The target is an ASCH domain-containing protein from Halobacteria: MSESDPADASANDPADLLPNDRVKQAALSGDVTQLHRGNRYGEEGDTFDIDGVTFELTEVTERKLGDMTDEDAKREGSPSLAAYKERMVEAHGGNFEWDDDADVVRHQFARVE

The starting binder is a nanobody: QVQLQESGGGLVQPGGSLRLSCAASGRIFGNNERSWFRQAPGKEREFVAVAYGSRGKPFYADSVQGRFTVSRDDAKNTVYLQMNSLKPEDTAVYYCAINEDYLDFGEPDYWGQGTQVTVSA

The two are predicted to dock like this:
């Protein structure tokens, strides 16, 4: 596999989209089918493996944090956008300012048979 | 691969000050956060402070609020912890950590090796 040019310097393994084992297990079970992250982890069509199971990035969309909806939060394992925001605040020790204009990237993925 | 190196620890009397530095090597994605943790003997590692990039105010554990100041110099790829009014209970190994992505619910991606701070008469 040849190296990407510097303009495409995303993580070498798009599985870095999934930050921890809990999220990886939720992806394996189908409970999480997308993630918003602060950075881009790959392009549509890229594949990654979790425990021998292959996934494909089906849609990668640059958005603003304020574009997130309850449905986005549910696809990411929270029961609502309000719950998602509360989790994010707690994970940052209580000082996380939700900024509707902040840049995010939505990554949608599906298991490849 | 990012590597983190803390420095500036040492022995100081109660009421004294120290400034910790943590230099990072290697490429770090733009929307990262940098934080300090500490671990006293026999205790679990605990959060101390976090410095976000261009947004959000620094945040501090209650036990250090008003005494510690976290800051970062992105040109030098370095995060700092200014510790004033030190108390014996601040004695610990201090670790810096980086999460490459601010929109994250998980553990930091990189950890330093730690620097000892001892506050003793």
């Amino acid at each position: 596999m040849s190296e990407s040019d510097p303009a495409d310097a995303s993580a070498n393994d798009p599985a870095d989209l999934l930050p921890n084992d809990r999220v990886k297990q939720a992806a394996l079970s189908g409970d999480v089918t997308q993630l918003h992250r602060g950075n881009r982890y790959g392009e549509e069509g890229d594949t990654f493996d979790i425990d021998g199971v292959t996934f494909e990035l089906t849609e990668v969309t640059e958005r603003k944090l304020g574009d997130m909806t309850d449905e986005d939060a549910k696809r990411e394992g929270s029961p609502s956008l309000a719950a998602y925001k509360e989790r994010m605040v707690e994970a940052h020790g209580g000082n996380f300012e939700w900024d509707d204009d902040a840049d995010v990237v939505r990554h949608q993925f599906a298991r490849v048979e | 691969q990012v590597q983190l190196q803390e420095s500036g620890g040492g022995l100081v009397q109660p009421g004294g000050s120290l400034r910790l530095s943590c230099a990072a090597s290697g490429r770090i994605f733009g929307n990262n956060e940098r934080s300090w943790f500490r671990q006293a003997p026999g205790k679990e590692r605990e959060f101390v402070a976090v410095a976000y990039g261009s947004r959000g105010k620094p945040f501090y554990a209650d036990s250090v609020q008003g005494r510690f100041t976290v800051s970062r110099d992105d040109a030098k790829n370095t995060v700092y912890l200014q510790m004033n009014s030190l108390k014996p209970e601040d004695t610990a190994v201090y670790y810096c950590a980086i999460n490459e992505d601010y929109l994250d619910f998980g553990e930091p991606d990189y950890w330093g090796q730690g620097t000892q701070v001892t506050v003793s008469a």

The site centres on target H36 and R37, in a strand, and the loop running on to Y41. It also takes in helical residues L65, Y84, M88 and H92 and the loop bearing N95 and F96. Numbering is sequential along each chain, without an antibody scheme. Every structure and binding effect here is computed, with none measured. Each variant is compared with the incumbent, the best design so far.

Binder Y102, in CDR3, lies against target G38 and F96 and hydrogen-bonds with H92 and D103. What does Y102H do?

Prediction: Binding is weaker in the model, and the variant cannot be placed reliably. Histidine, smaller and more polar, probably covers this surface less well.

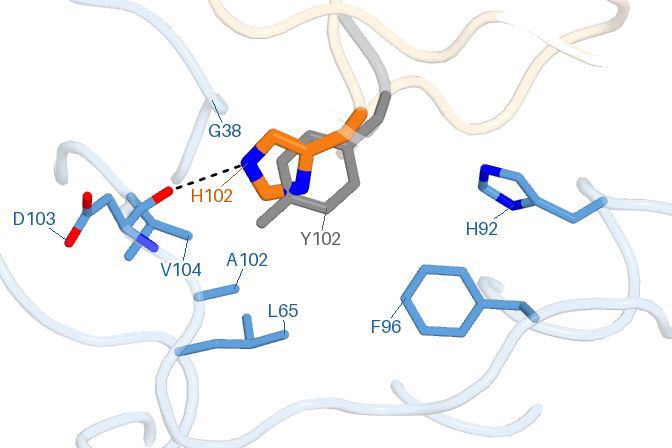
Y102H near target G38, H92 and F96, with the old side chain gray, the new one orange and the target blue. Here and below, any dashes link polar atoms that lie close in one sampled model; some don't hold up in repeat predictions, and the text doesn't count them.

Binder K57, in CDR2, has no lasting contact with the target. How does K57P fare?

Prediction: The substitution is predicted to be harmless but brings no gain. Proline makes no lasting contact either, although binder N31 stops packing against target G38. The incumbent stays.

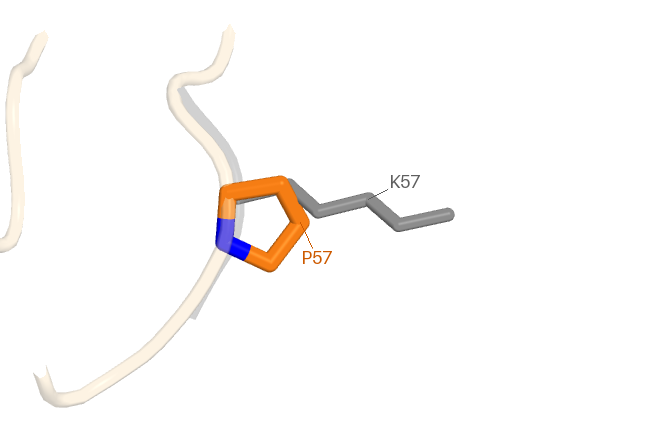
K57P, with the old binder overlaid on the new pose and no target residue close enough to draw.

Binder D101, in CDR3, forms a salt bridge with target R37 and hydrogen bonds with G38, N39 and Y41. What follows from D101P?

Prediction: Predicted affinity decreases sharply, and no dependable pose emerges. Proline lacks the carboxylate that probably anchors this polar network.

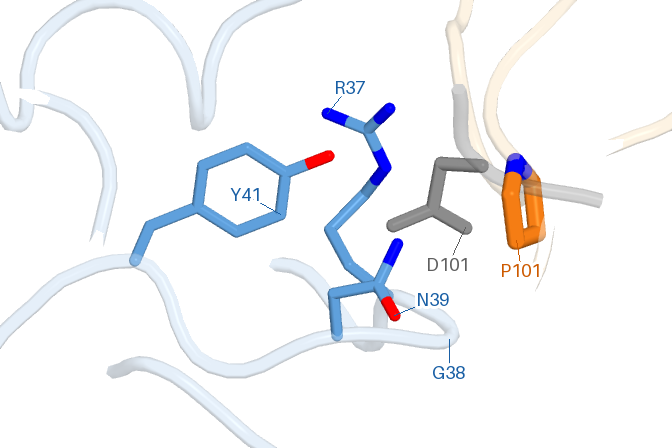
D101P overlaid on the incumbent's pose, beside target R37, G38, N39 and Y41.

What if the same aspartate, with its salt bridge and hydrogen bonds, is changed by D101Y?

Prediction: This variant is also far inferior by the score, its placement uncertain. Tyrosine can hydrogen-bond, but the pocket seems to need a compact, negatively charged group.

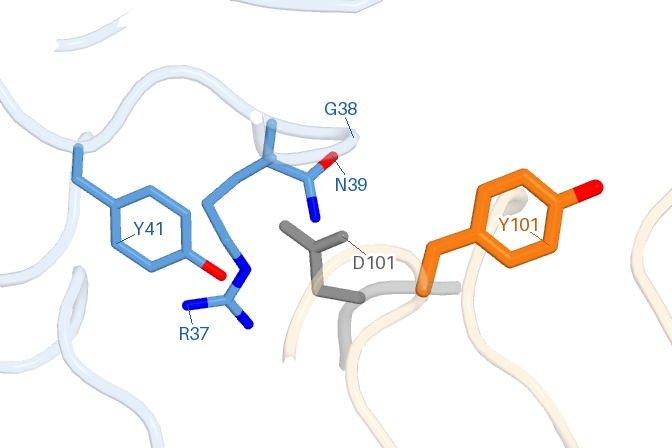
D101Y overlaid on the incumbent's pose, beside target R37, G38, N39 and Y41.

Binder R27, in CDR1, does not consistently touch the target. What is the effect of R27I?

Prediction: The modelled interaction gets weaker, and the pose is doubtful. The contacts do not explain why.

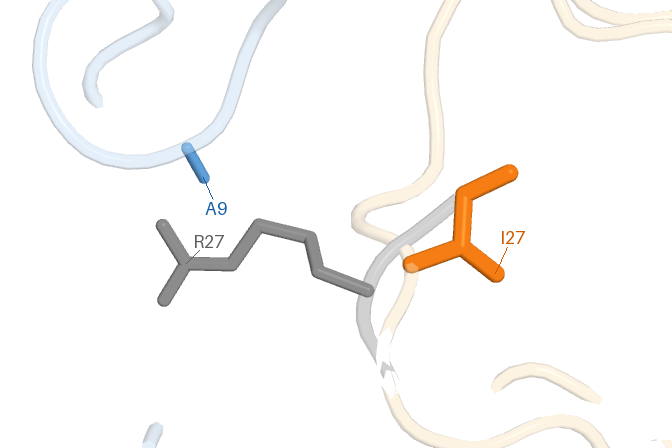
R27I near target A9.

Binder F105, in CDR3, rests on target Y84, R87, M88 and A91. How does F105L compare?

Prediction: It is predicted to be harmful and yields no trustworthy pose. In this setting, branched leucine may fit the helix surface less well than a flat ring.

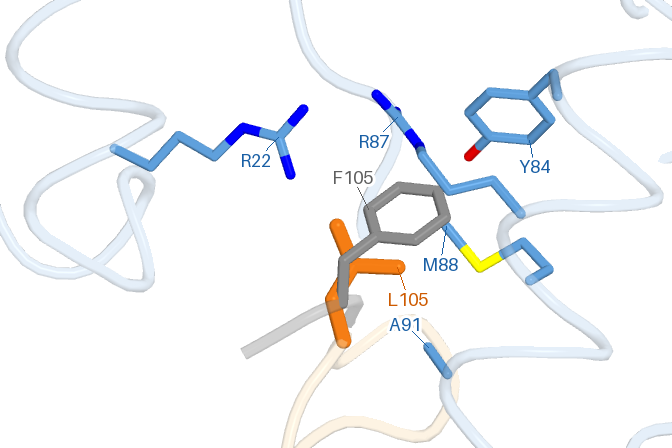
F105L beside target Y84, R87, M88 and A91.

Binder F59, in CDR2, touches target N95. Binder L103, in CDR3, nestles among target H36, R37, L65 and M88, its backbone bonded to R37. What do F59S and L103T do together?

Prediction: Predicted binding is much weaker, with no reliable pose. Both substitutions trade hydrophobic bulk for a small polar group, which probably costs packing, but their shares cannot be separated.

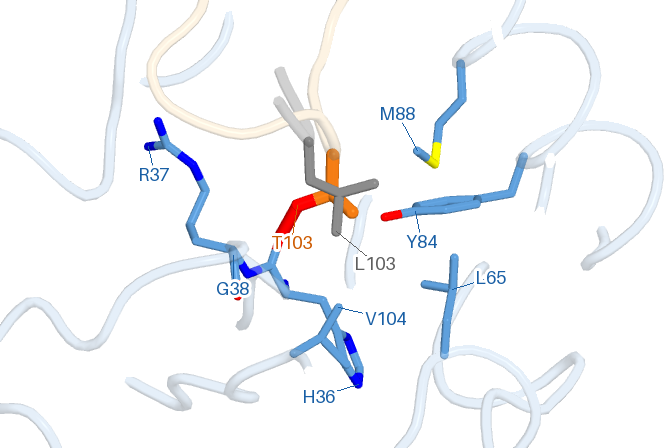
L103T among target H36, R37, L65 and M88.

What happens when that leucine, in its pocket by target L65 and M88, is changed alone by L103Y?

Prediction: Predicted affinity decreases, and the binder's position is unresolved. Tyrosine may be too long or too polar for the pocket.

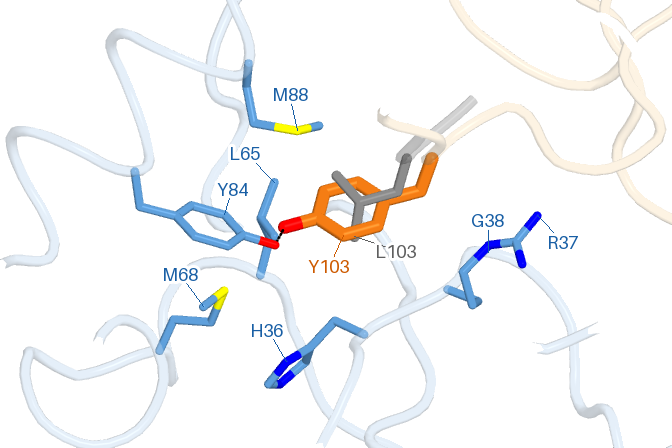
L103Y among target H36, R37, L65 and M88.

Binder F29, in CDR1, touches target A11, near the N-terminus. What does F29M bring?

Prediction: The modelled interaction gets stronger, and this variant becomes the incumbent. M29 lies against target N39 and Y41 instead. Its flexible chain probably lets it settle on the loop that binder D101 already holds.

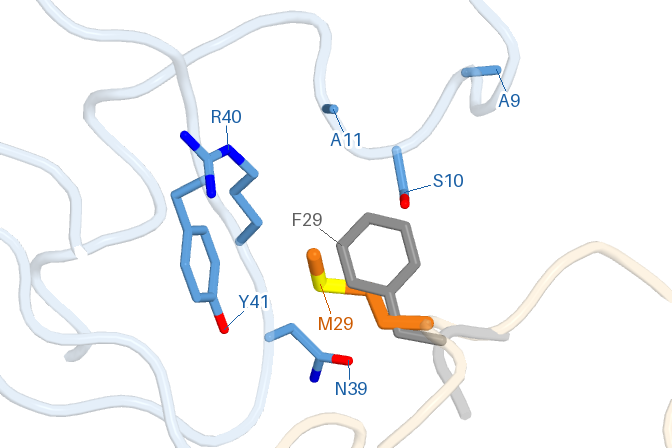
F29M with target A11, N39 and Y41.

Binder L103 starts out against target H36, R37, L65 and M88. What comes of L103I?

Prediction: Predicted affinity is essentially unchanged, so leucine stays. Isoleucine keeps the backbone bond and most of the packing, exchanging target L65 for V104. Elsewhere, binder Y52 reaches target F96, while binder R55 nears the like-charged target K64. The pocket appears to accept either medium-sized aliphatic residue.

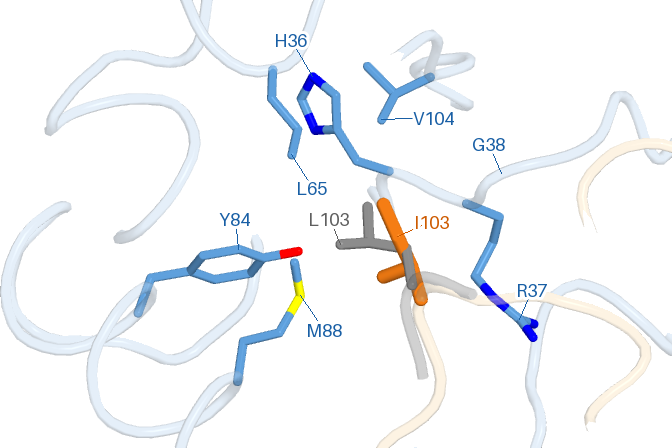
L103I among target H36, R37, L65, M88 and V104.

Binder E33, in CDR1, hydrogen-bonds to target H92. How does E33Y change things?

Prediction: The variant is superior by the score and is carried forward. Y33 packs against H92, binder Y52 gains target H92 and F96, and binder M29 reaches target N12. Binder N31 loses its bond to the backbone of target D103. Aromatic packing around the histidine seems to outweigh the lost hydrogen bonds.

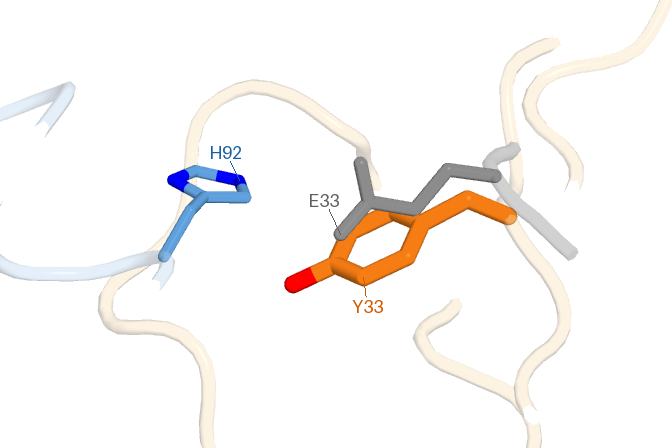
E33Y beside target H92.

In the incumbent, the backbone of binder G30, in CDR1, bonds to target N39, and binder F105 now lies on target P19, V23 and R87. What is the joint effect of G30K and F105G?

Prediction: Predicted affinity increases, and both substitutions are kept. K30 retains the backbone bond, while G105 only grazes target A91 and H92. Binder R55 gains a salt bridge with target D101, and binder N31 regains target D103, though binder L103 loses its backbone bond to target R37. Removing the ring may let the binder reseat, but neither substitution can be credited alone.

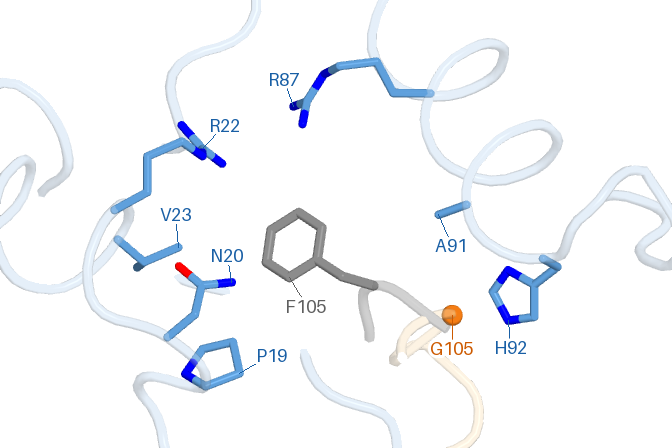
F105G with target P19, V23, R87, A91 and H92.

Binder Y102 now contacts target F96 and A102, with a backbone bond to H92. What results from Y102A?

Prediction: The modelled interaction gets much weaker. Alanine scarcely reaches target H92 and F96. Binder D104 also loses its salt bridge with target R37, and binder R55 its packing on target D101. Taken with Y102H, this suggests that a large ring here seats the surrounding interface.

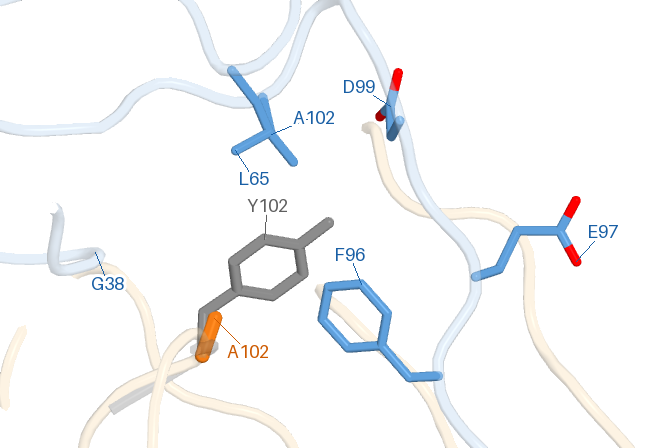
Y102A near target G38, F96 and A102.

Binder D101 still engages target R37, G38, N39 and Y41, while binder G105 skims target A91 and H92. How do D101W and G105M fare as a pair?

Prediction: They are predicted to be very harmful, leaving no credible pose. Losing the aspartate could account for this, as with proline and tyrosine, so methionine's own effect is unknown.

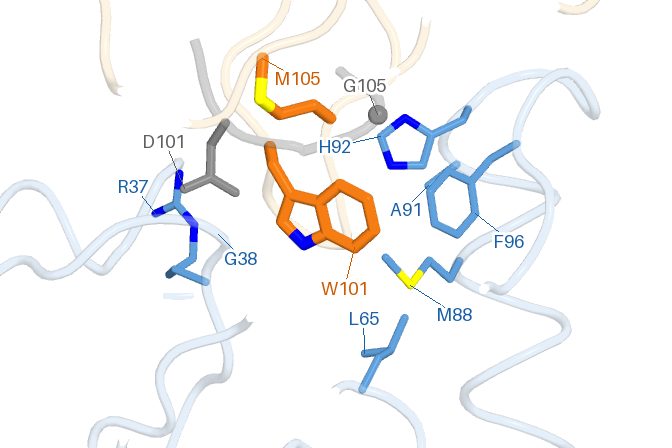
D101W and G105M with target R37, G38, A91 and H92.

Binder Y33 leans on target H92. What does Y33H do?

Prediction: Predicted binding is weaker. Histidine only brushes H92, and binder Y52 loses that residue too. Binder F59 leaves target F96, and the salt bridge from binder R55 to target D101 goes, although binder K57 gains one with target D99. Tyrosine's larger ring probably supports the neighbouring contacts better.

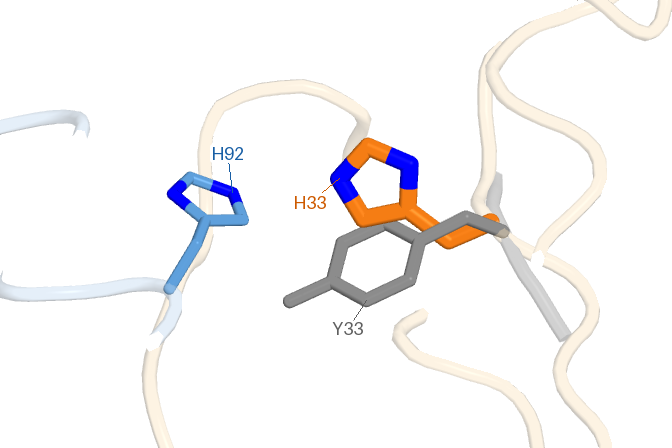
Y33H beside target H92.

Binder Y52, in CDR2, covers target H92 and F96 and bonds to the backbone of N95. What is the outcome of Y52A?

Prediction: The variant is inferior by the score. Alanine keeps no stable contact. Binder Y102 shifts from target F96 toward G38 and D103, binder L103 gains target G38, and binder N31 loses target D103. These rearrangements apparently cannot replace the ring and its hydrogen bond.

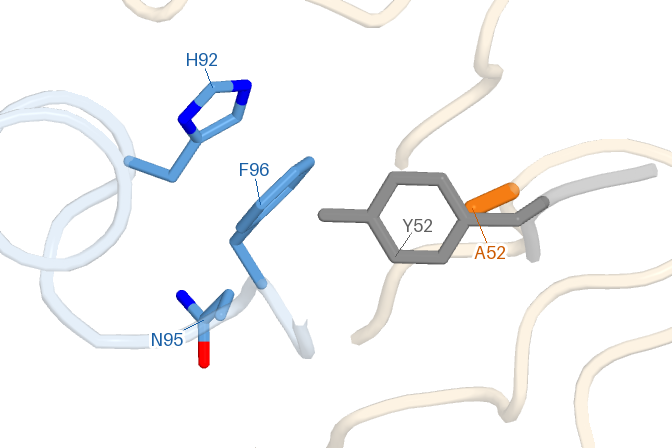
Y52A beside target H92, N95 and F96.

The best design carries F29M, G30K, E33Y and F105G. Its modelled interface is confident, and its predicted binding is far stronger than at the start.

Its sequence is: QVQLQESGGGLVQPGGSLRLSCAASGRIMKNNYRSWFRQAPGKEREFVAVAYGSRGKPFYADSVQGRFTVSRDDAKNTVYLQMNSLKPEDTAVYYCAINEDYLDGGEPDYWGQGTQVTVSA

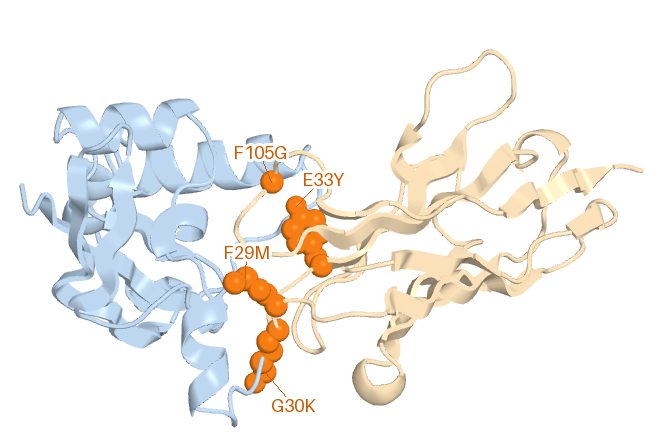
The final complex, target pale blue and binder pale orange, with side chains that differ from the start as orange spheres.

Against this target, the predictions favor a small acidic residue at binder position 101, facing target R37 through Y41, with binder D104 also pairing with R37. They favor leucine or isoleucine at binder 103, in the pocket by target H36 and M88, and tyrosines at binder 33, 52 and 102, around target H92 and F96. Methionine is preferred to phenylalanine at binder 29, beside target N39 and Y41. Binder K30 and G105 are supported only as a pair, and binder R55 meets the acidic target D99 and D101, though it was never varied. The predictions argue against replacing the binder's aspartate at 101, shrinking those tyrosines, placing tyrosine at 103, or introducing R27I.